# Fitting a nanobody to a helical face of a Nitrospirota protein

The surface this nanobody covered was mostly helical, with aromatic and aliphatic side chains bordered by polar and charged ones. It belonged to a glutamate-ammonia ligase adenylyltransferase repeated domain-containing protein from an unclassified Nitrospirota bacterium. Nothing was measured in a lab: all structures and binding effects were computed.

The target, possibly one domain of the protein: MTRRAGPYAARRRDSAPLLLASGLSAESVAELLAPFGFEDIKRADDNIQAMAGEPRSRERLAKILDELLAAVARSADPDLALNYWERFLQAGVNRIQLFDYLIMAPRILHLLCAIFGNSPAMAQTLIRDPVLIYWLAEERVLTRRQSRLELEREVRAALANVAAVELKLEALRRFRRRAMLRLGVRDLLRLADVPETTAALSDLACNGGTARRCTGMGRGDWSRPASPSWQWGSSAAAS

The starting nanobody: QVQLQESGGGLVQPGGSLRLSCAASGTTSSSDNMGWYRQAPGKERELVASIFSVGLKLYAESVEGRFTISRDNVKNTLYLQMNSLKPEDTAMYYCRDYYTDSWGQGTQVTVSS

Computed backbone of the complex, before any changes:
């Protein structure tokens, strides 16, 4: 007597023919991709083929493709999530090593799927700097709440040896994107609560755009309190 | 704050070897995740190799098998052993600390007959 599969039905599906078989008809491709909820089957297949690349990386992707497609299908927009996957892999420097890492570390595969399925901003940050996924995979990065003092040290380090104002602004923008990526991943993994997220957003605004107004912790020494106060807390807390 | 200083570049013939060093000073905990990048004239800066605290080493396809990244945690120094050098490896090589997003000043590698 046959039973319907549980939550792992996609794991029993063999999507590997999309990468390993030759000469699949458009109808066969559509049948293989149908369970995953893509609106544009042809584009989804094109993205999967572009993600696979040359034969060695294709073989590796085939080992994780079922799990990747199942996770992408759980996102609000599977087509967009797969587009971000393709862009992320094109931006990287060694697809084979990445796929080997994802085979060994399924948590990171699911983290990437969650990022690409839920946040265009985080996706774009990773596409700009693909090595950040390996930094994010480090438990010390994800499990520690970052204090205001640590953020101040990181801002100073990001601006070190950068003299020109425009280069300082660019460095500050990179710092903000990276900090927002970390915070977003912590929130996505439910490692941060609303008060921590709210405090981190205020600290980033202070360090990135309104440092004079936010340097109130140094008020006694340089004593220039901000004339208008920021009303960050009520608005940010609703997010 | 991390300060990075590269050394070990130079002129070498095709097929030769060089070992680059990047001395890191400042906060020691942030030096666990580092990488080497290179930039040839007229080209964008590209990743060459990275090492992470979890033991993972990554290499660009163009250098895999020829270059080896390593780190001496006692000396707080990152290394890049470059073997079987080719003219297309000619570039300014930069060290990067991923935690602070800090970069060194670079060291020139020139591979020419």
């Amino acid at each position: 007597m046959t039973r319907r599969a549980g939550p792992y039905a996609a794991r029993r599906r063999d999507s590997a023919p999309l990468l390993l078989a030759s000469g699949l008809s458009a109808e066969s491709v559509a049948e293989l991709l149908a369970p995953f909820g893509f609106e544009d089957i042809k584009r989804a297949d094109d993205n999967i083929q572009a993600m696979a690349g040359e034969p060695r990386s294709r073989e590796r992707l085939a080992k994780i493709l079922d799990e990747l497609l199942a996770a992408v299908a759980r996102s609000a927009d599977p087509d967009l999530a797969l587009n971000y996957w393709e862009r992320f892999l094109q931006a990287g420097v060694n697809r084979i090593q990445l796929f080997d890492y994802l085979i060994m570390a399924p948590r990171i595969l699911h983290l990437l799927c969650a990022i690409f399925g839920n946040s265009p901003a985080m996706a774009q940050t990773l596409i700009r700097d693909p090595v950040l996924i390996y930094w994010l995979a480090e438990e010390r990065v994800l499990t520690r709440r970052q204090s205001r003092l640590e953020l101040e040290r990181e801002v100073r380090a990001a601006l070190a040896n950068v003299a020109a104002v425009e280069l300082k602004l660019e460095a500050l923008r990179r710092f903000r994107r990276r900090a927002m990526l970390r915070l977003g991943v912590r929130d996505l993994l439910r490692l941060a609560d609303v008060p921590e997220t709210t405090a981190a957003l205020s600290d980033l605004a202070c360090n990135g755009g309104t440092a004079r107004r936010c340097t109130g912790m140094g008020r006694g020494d340089w004593s220039r309190p901000a004339s208008p106060s920021w009303q960050w807390g009520s608005s940010a807390a609703a997010s | 704050q991390v300060q990075l200083q590269e050394s070990g570049g130079g002129l070498v013939q095709p097929g030769g070897s060089l070992r680059l060093s990047c001395a890191a000073s400042g906060t020691t905990s942030s030096s666990d995740n580092m990488g080497w990048y290179r930039q040839a004239p007229g080209k964008e800066r590209e990743l060459v190799a990275s090492i992470f605290s979890v033991g993972l080493k990554l290499y660009a396809e163009s250098v895999e098998g020829r270059f080896t990244i390593s780190r001496d945690n006692v000396k707080n120094t990152l290394y890049l052993q470059m073997n079987s050098l080719k003219p297309e490896d000619t570039a300014m090589y930069y060290c990067r600390d991923y935690y602070t997003d800090s970069w060194g000043q670079g060291t020139q590698v020139t591979v020419s007959s």

Residues were numbered sequentially along each chain, not by an antibody scheme. Each round mutated the parent, meaning the best design so far.

## The CDR1 and CDR3 loops

Round 1 changed binder asparagine 33 to serine and tyrosine 99 to arginine. Asn33 had hydrogen-bonded to and rested against target Glu138, while Tyr99 made a backbone hydrogen bond with target Arg178. Predicted affinity increased sharply, and the variant became the parent. Both bonds survived, and binder Leu47 and Phe52 gained contact with target Val131 and Trp135, respectively. The smaller serine may have let the surfaces settle closer, though either mutation could have been responsible.

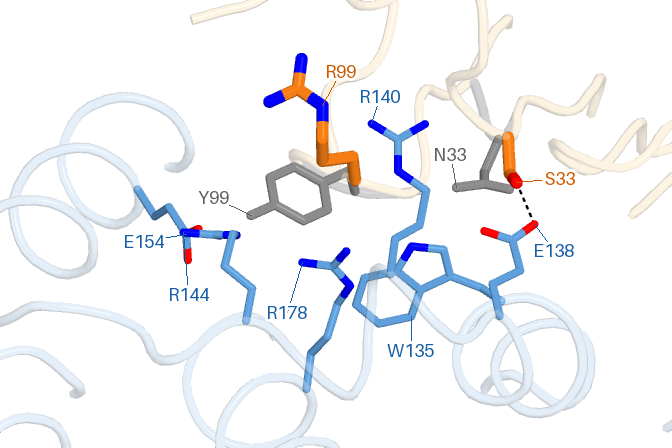
Asparagine 33 to serine and tyrosine 99 to arginine near target Trp135, Glu138 and Arg178, with old side chains gray, new ones orange and target residues blue. Each close-up shows one of several predicted models, with close polar atoms joined by dashes; a bond that most other predictions lack is treated as absent in the text.

In round 2, serine 33 and arginine 96 both became aspartate. The serine had bonded to target Glu138, and the arginine had formed a salt bridge with target Asp129. The variant ranked far lower. It docked differently, with Asp33 meeting target Asn94 and Asp96 meeting target Arg56. Placing acids opposite acids probably disfavored the original arrangement.

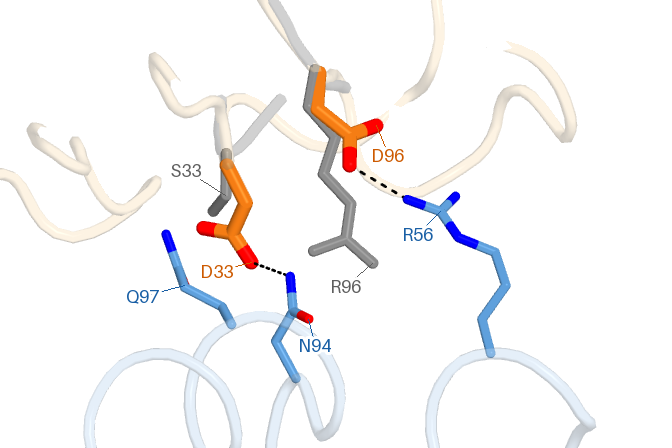
Serine 33 and arginine 96 to aspartate near target Arg56, Asn94 and Gln97, with the parent overlaid on the variant's pose.

Round 3 combined serine 31 to asparagine, serine 33 back to asparagine and aspartate 101 to proline. The old residues had, in order, grazed target Arg140, bonded to Glu138 and paired with Arg174. The predicted effect was strongly negative. The binder could not be placed reliably, so contacts offered no explanation, though proline may have distorted CDR3.

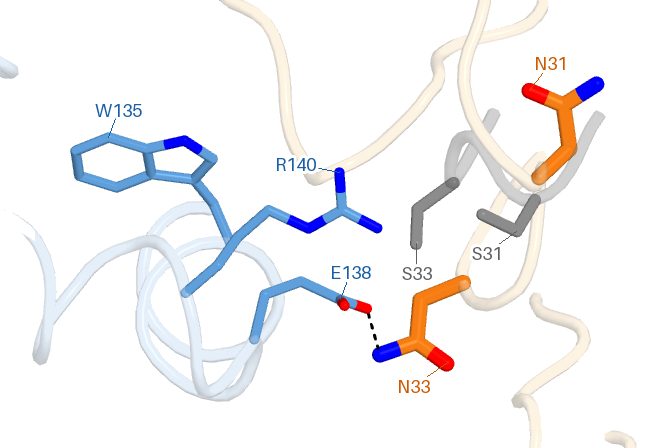
Serines 31 and 33 to asparagine near target Trp135, Glu138 and Arg140.

## The aromatic side chains

Round 4 changed phenylalanine 52 to aspartate, tyrosine 59 to tryptophan and aspartate 101 to asparagine. Phe52 had nestled among target Val131, Tyr134, Trp135 and Glu138. Tyr59 had made backbone hydrogen bonds with target Asn94 and Gln97, and Asp101 had paired with target Arg174. Predicted affinity decreased steeply, and no dependable complex emerged. Burying a charge in a largely hydrophobic patch was one plausible cause.

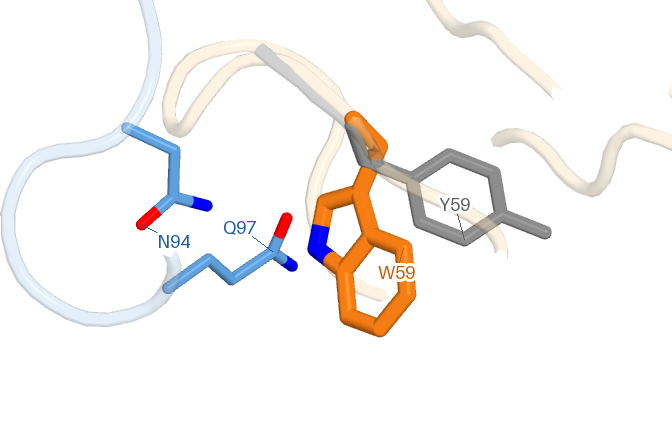
Tyrosine 59 to tryptophan beside target Asn94 and Gln97, with the variant overlaid on the parent's pose.

Round 5 brought phenylalanine 52 to lysine, tyrosine 98 to methionine and arginine 99 to lysine. Like Phe52, Tyr98 had lain against target Val131 and Trp135, and positions 98 and 99 both had backbone bonds with target Arg178. The combination was expected to reduce affinity greatly. Its binding geometry was uncertain, perhaps because neither flexible replacement could supply a ring's broad, flat surface.

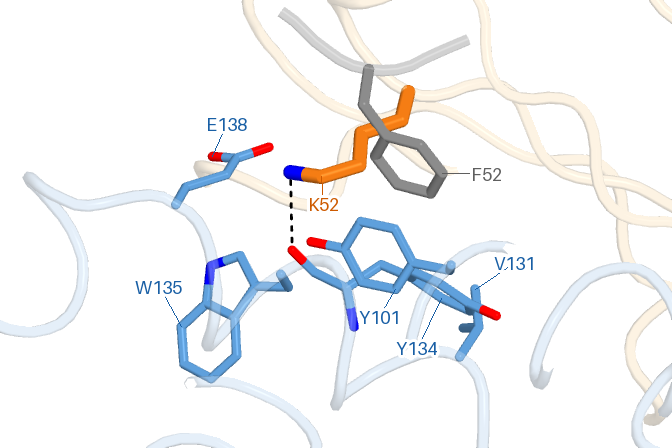
Phenylalanine 52 to lysine among target Val131, Tyr134, Trp135 and Glu138.

Round 6 paired tyrosine 59 to serine, beside target Asn94 and Gln97, with tyrosine 98 to arginine, against target Val131 and Trp135. This design ranked much lower and had no trustworthy docked position. Since Tyr59's bonds involved backbone, losing the ring at 98 seemed the likelier cause.

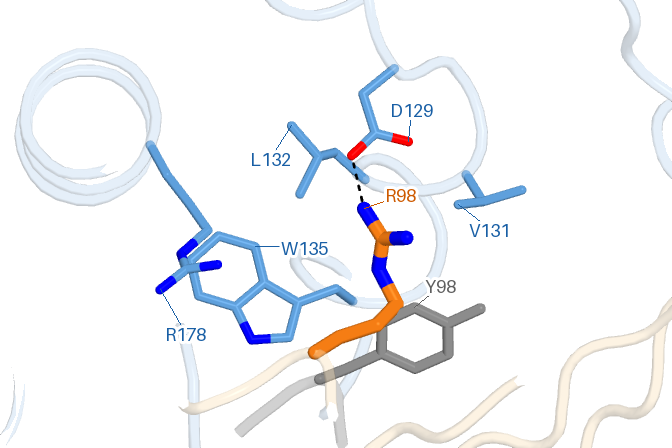
Tyrosine 98 to arginine near target Val131, Trp135 and Arg178.

## CDR2 and its neighbors

Round 7 changed valine 54 to asparagine and lysine 57 to isoleucine. Val54 had no consistent partner, and Lys57 only brushed target Gln97. The predicted effect was positive, and both mutations were carried forward. Neither position gained contacts, but binder Thr100 now touched target Ala157, and binder Ser102 bonded to that alanine's backbone. The benefit may have been indirect, since the local contacts did not explain it.

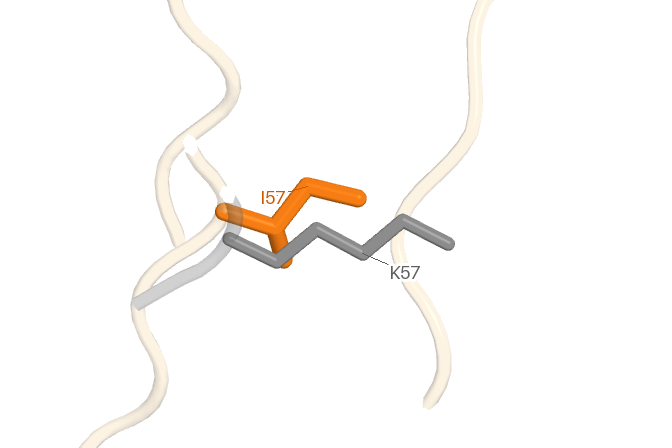
Lysine 57 to isoleucine, with no target residue near enough to draw.

In round 8, aspartate 32 went to glycine and leucine 58 to valine. Asp32 had formed a salt bridge with target Arg140, and Leu58 had leaned on target Tyr134. Predicted affinity was essentially unchanged, so the parent stayed. Valine still reached Tyr134, while the salt bridge disappeared, as did binder Tyr98's contact with target Trp135. That bridge appeared dispensable here.

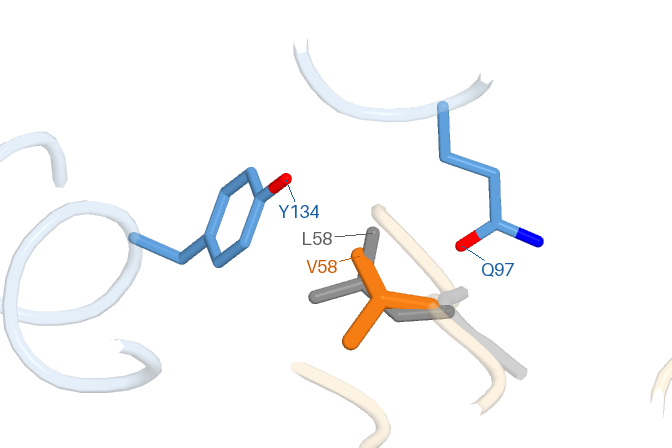
Leucine 58 to valine beside target Gln97 and Tyr134.

Round 9 tried phenylalanine 52 to leucine, in the patch around target Tyr134, and isoleucine 57 to methionine, at the fringe of target Gln97. The pair ranked lower. Methionine remained peripheral, leucine kept only Tyr134 among the ring's partners, and CDR3 lost hold of target Ala157. Hydrophobicity alone seemed insufficient at 52 without phenylalanine's reach.

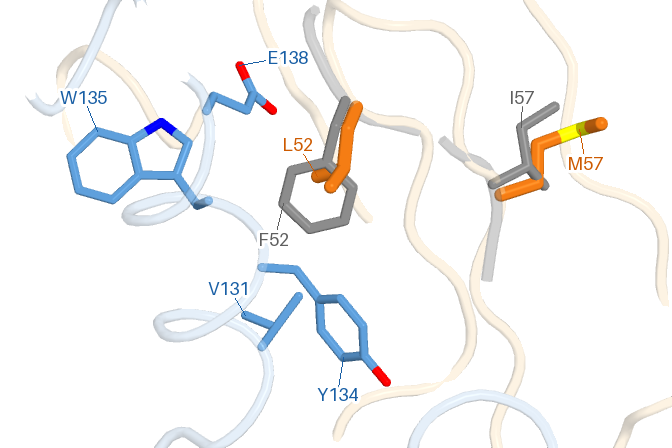
Phenylalanine 52 to leucine and isoleucine 57 to methionine, with target Val131, Tyr134, Trp135 and Glu138.

## Around target Trp135 and Arg178

Round 10 changed tyrosine 98 to histidine and arginine 99 to lysine. Both had backbone bonds with target Arg178, and the tyrosine also covered target Val131 and Trp135. Predicted affinity decreased. The bonds persisted, and His98 added a backbone bond with Trp135, but the ring's packing vanished, along with binder Asp32's salt bridge. Smaller, more polar histidine probably covered the patch less well.

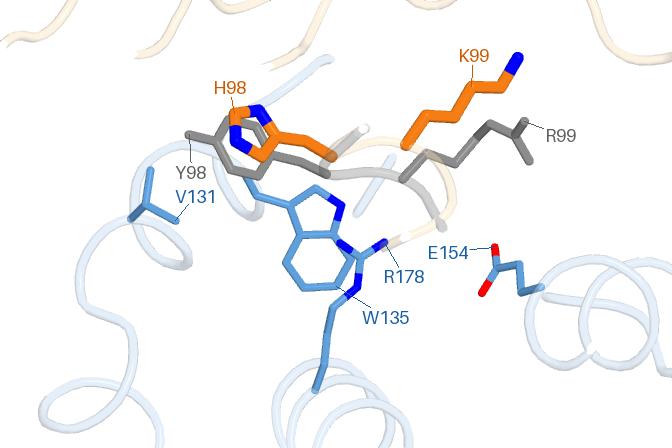
Tyrosine 98 to histidine and arginine 99 to lysine near target Val131, Trp135 and Arg178.

Round 11 took leucine 58 to arginine and aspartate 101 to glycine. In this parent, they rested against target Tyr134 and Arg178, respectively. The predicted effect was negative. Arg58 touched target Gln97 and Tyr134, while Gly101 scarcely reached Arg178. Either a charge beside the hydrophobic patch or a looser CDR3 could have been the cost.

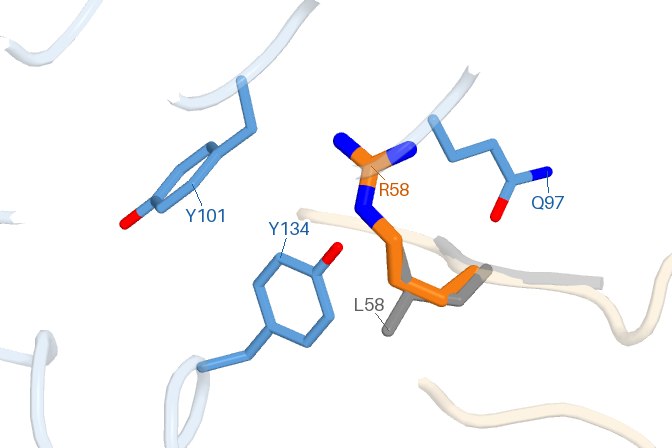
Leucine 58 to arginine near target Gln97, Tyr101 and Tyr134.

For round 12, the mutations were serine 50 to valine and tyrosine 98 to glutamine. Ser50 had skimmed target Val131, which Tyr98 contacted along with Trp135. The variant ranked far below the parent, with no credible placement. Losing the ring was again a suspect, though valine might also have crowded the interface.

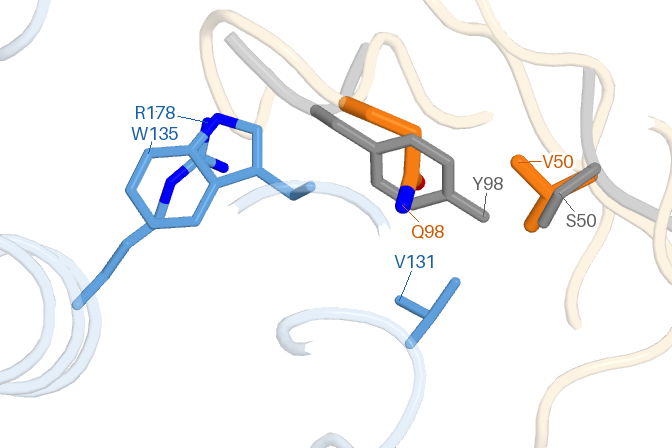
Serine 50 to valine and tyrosine 98 to glutamine near target Val131, Trp135 and Arg178.

Round 13 combined aspartate 32 to glycine, phenylalanine 52 to valine and tyrosine 98 to histidine. Asp32 had paired with target Arg140, while the rings shared target Val131 and Trp135. Predicted affinity decreased drastically, and the complex could not be modelled with confidence. Because Gly32 had been tolerated in round 8, shrinking both aromatics was the more likely reason.

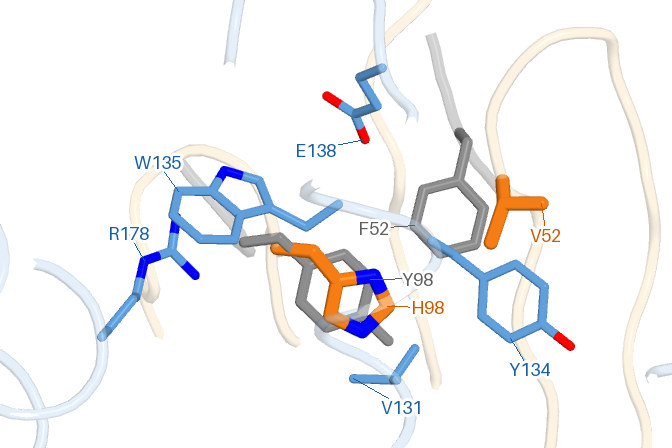
Phenylalanine 52 to valine and tyrosine 98 to histidine near target Val131, Tyr134 and Trp135.

## The loops facing target Arg140

Round 14 changed serine 31 to threonine, and both arginine 99 and threonine 100 to aspartate. Ser31 had no stable contact, Arg99 had its backbone bond with target Arg178, and Thr100 touched target Ala157. These mutations were expected to enhance affinity, and the variant became the parent. Asp99 kept the backbone bond, hydrogen-bonded to target Trp135 and formed a salt bridge with target Arg140, which also gained bonds to binder Ser33 and Ser53. Thr31 stayed unengaged, Asp100 merely grazed Arg178, and binder Ser102 lost its bond. An acid at 99 plausibly suited this arginine-rich part of the target, although it was never tested alone.

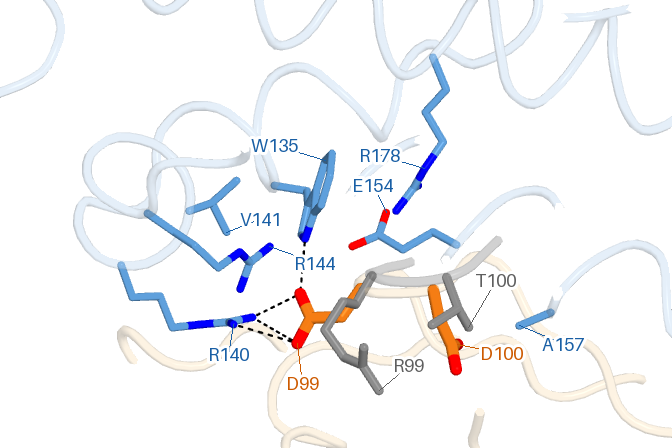
Arginine 99 and threonine 100 to aspartate near target Trp135, Arg140, Arg144 and Arg178.

Round 15 changed serine 33 to valine and aspartate 99 to serine. Ser33 had bonded to target Glu138 and Arg140, and Asp99 to target Trp135, Arg140 and Arg178. The design ranked lower. Val33 only rested against Glu138, Ser99 kept just the backbone bond, and binder Ser53 let go of Arg140. The polar network had apparently unravelled without the hydroxyl at 33 and the charge at 99.

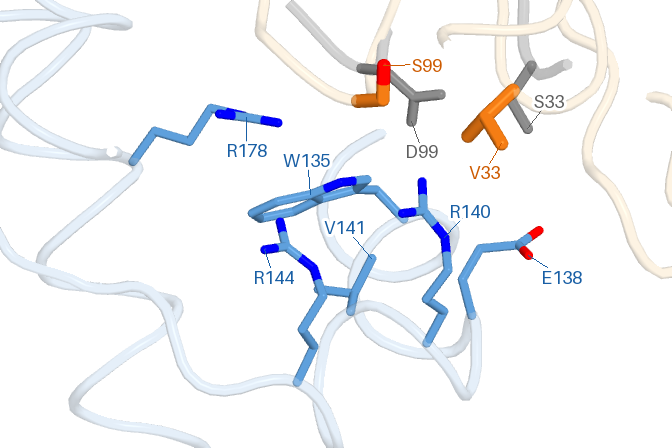
Serine 33 to valine and aspartate 99 to serine near target Trp135, Glu138 and Arg140.

## The whole interface

The best design came from round 14 and ranked far higher than the start, with a confidently predicted interface. Its changed residues were Thr31, Ser33, Asn54, Ile57, Asp99 and Asp100.

Its sequence: QVQLQESGGGLVQPGGSLRLSCAASGTTSSTDSMGWYRQAPGKERELVASIFSNGLILYAESVEGRFTISRDNVKNTLYLQMNSLKPEDTAMYYCRDYDDDSWGQGTQVTVSS

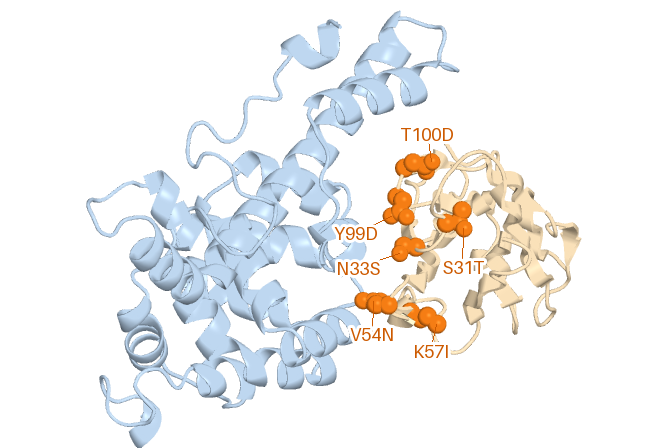
The final complex, with the target pale blue, the binder pale orange and side chains that differ from the start as orange spheres.

The predictions favored large aromatic rings at binder positions 52 and 98, covering target Val131 and Trp135, with Leu56 and Leu58 against target Tyr134. Beside this core, they favored small hydroxyl side chains at 33 and 53 for target Glu138 and Arg140, an acid at 99 for Arg140, and arginine at 96 opposite target Asp129. Binder Tyr59 and Glu64 supplied hydrogen bonds to target Asn94 and Gln97.

They disfavored designs that put smaller or charged residues in place of either ring, replaced Ser33, or set acids against the target's acids. Because mutations always came in groups, each preference remained an inference, best supported for Phe52 and Tyr98.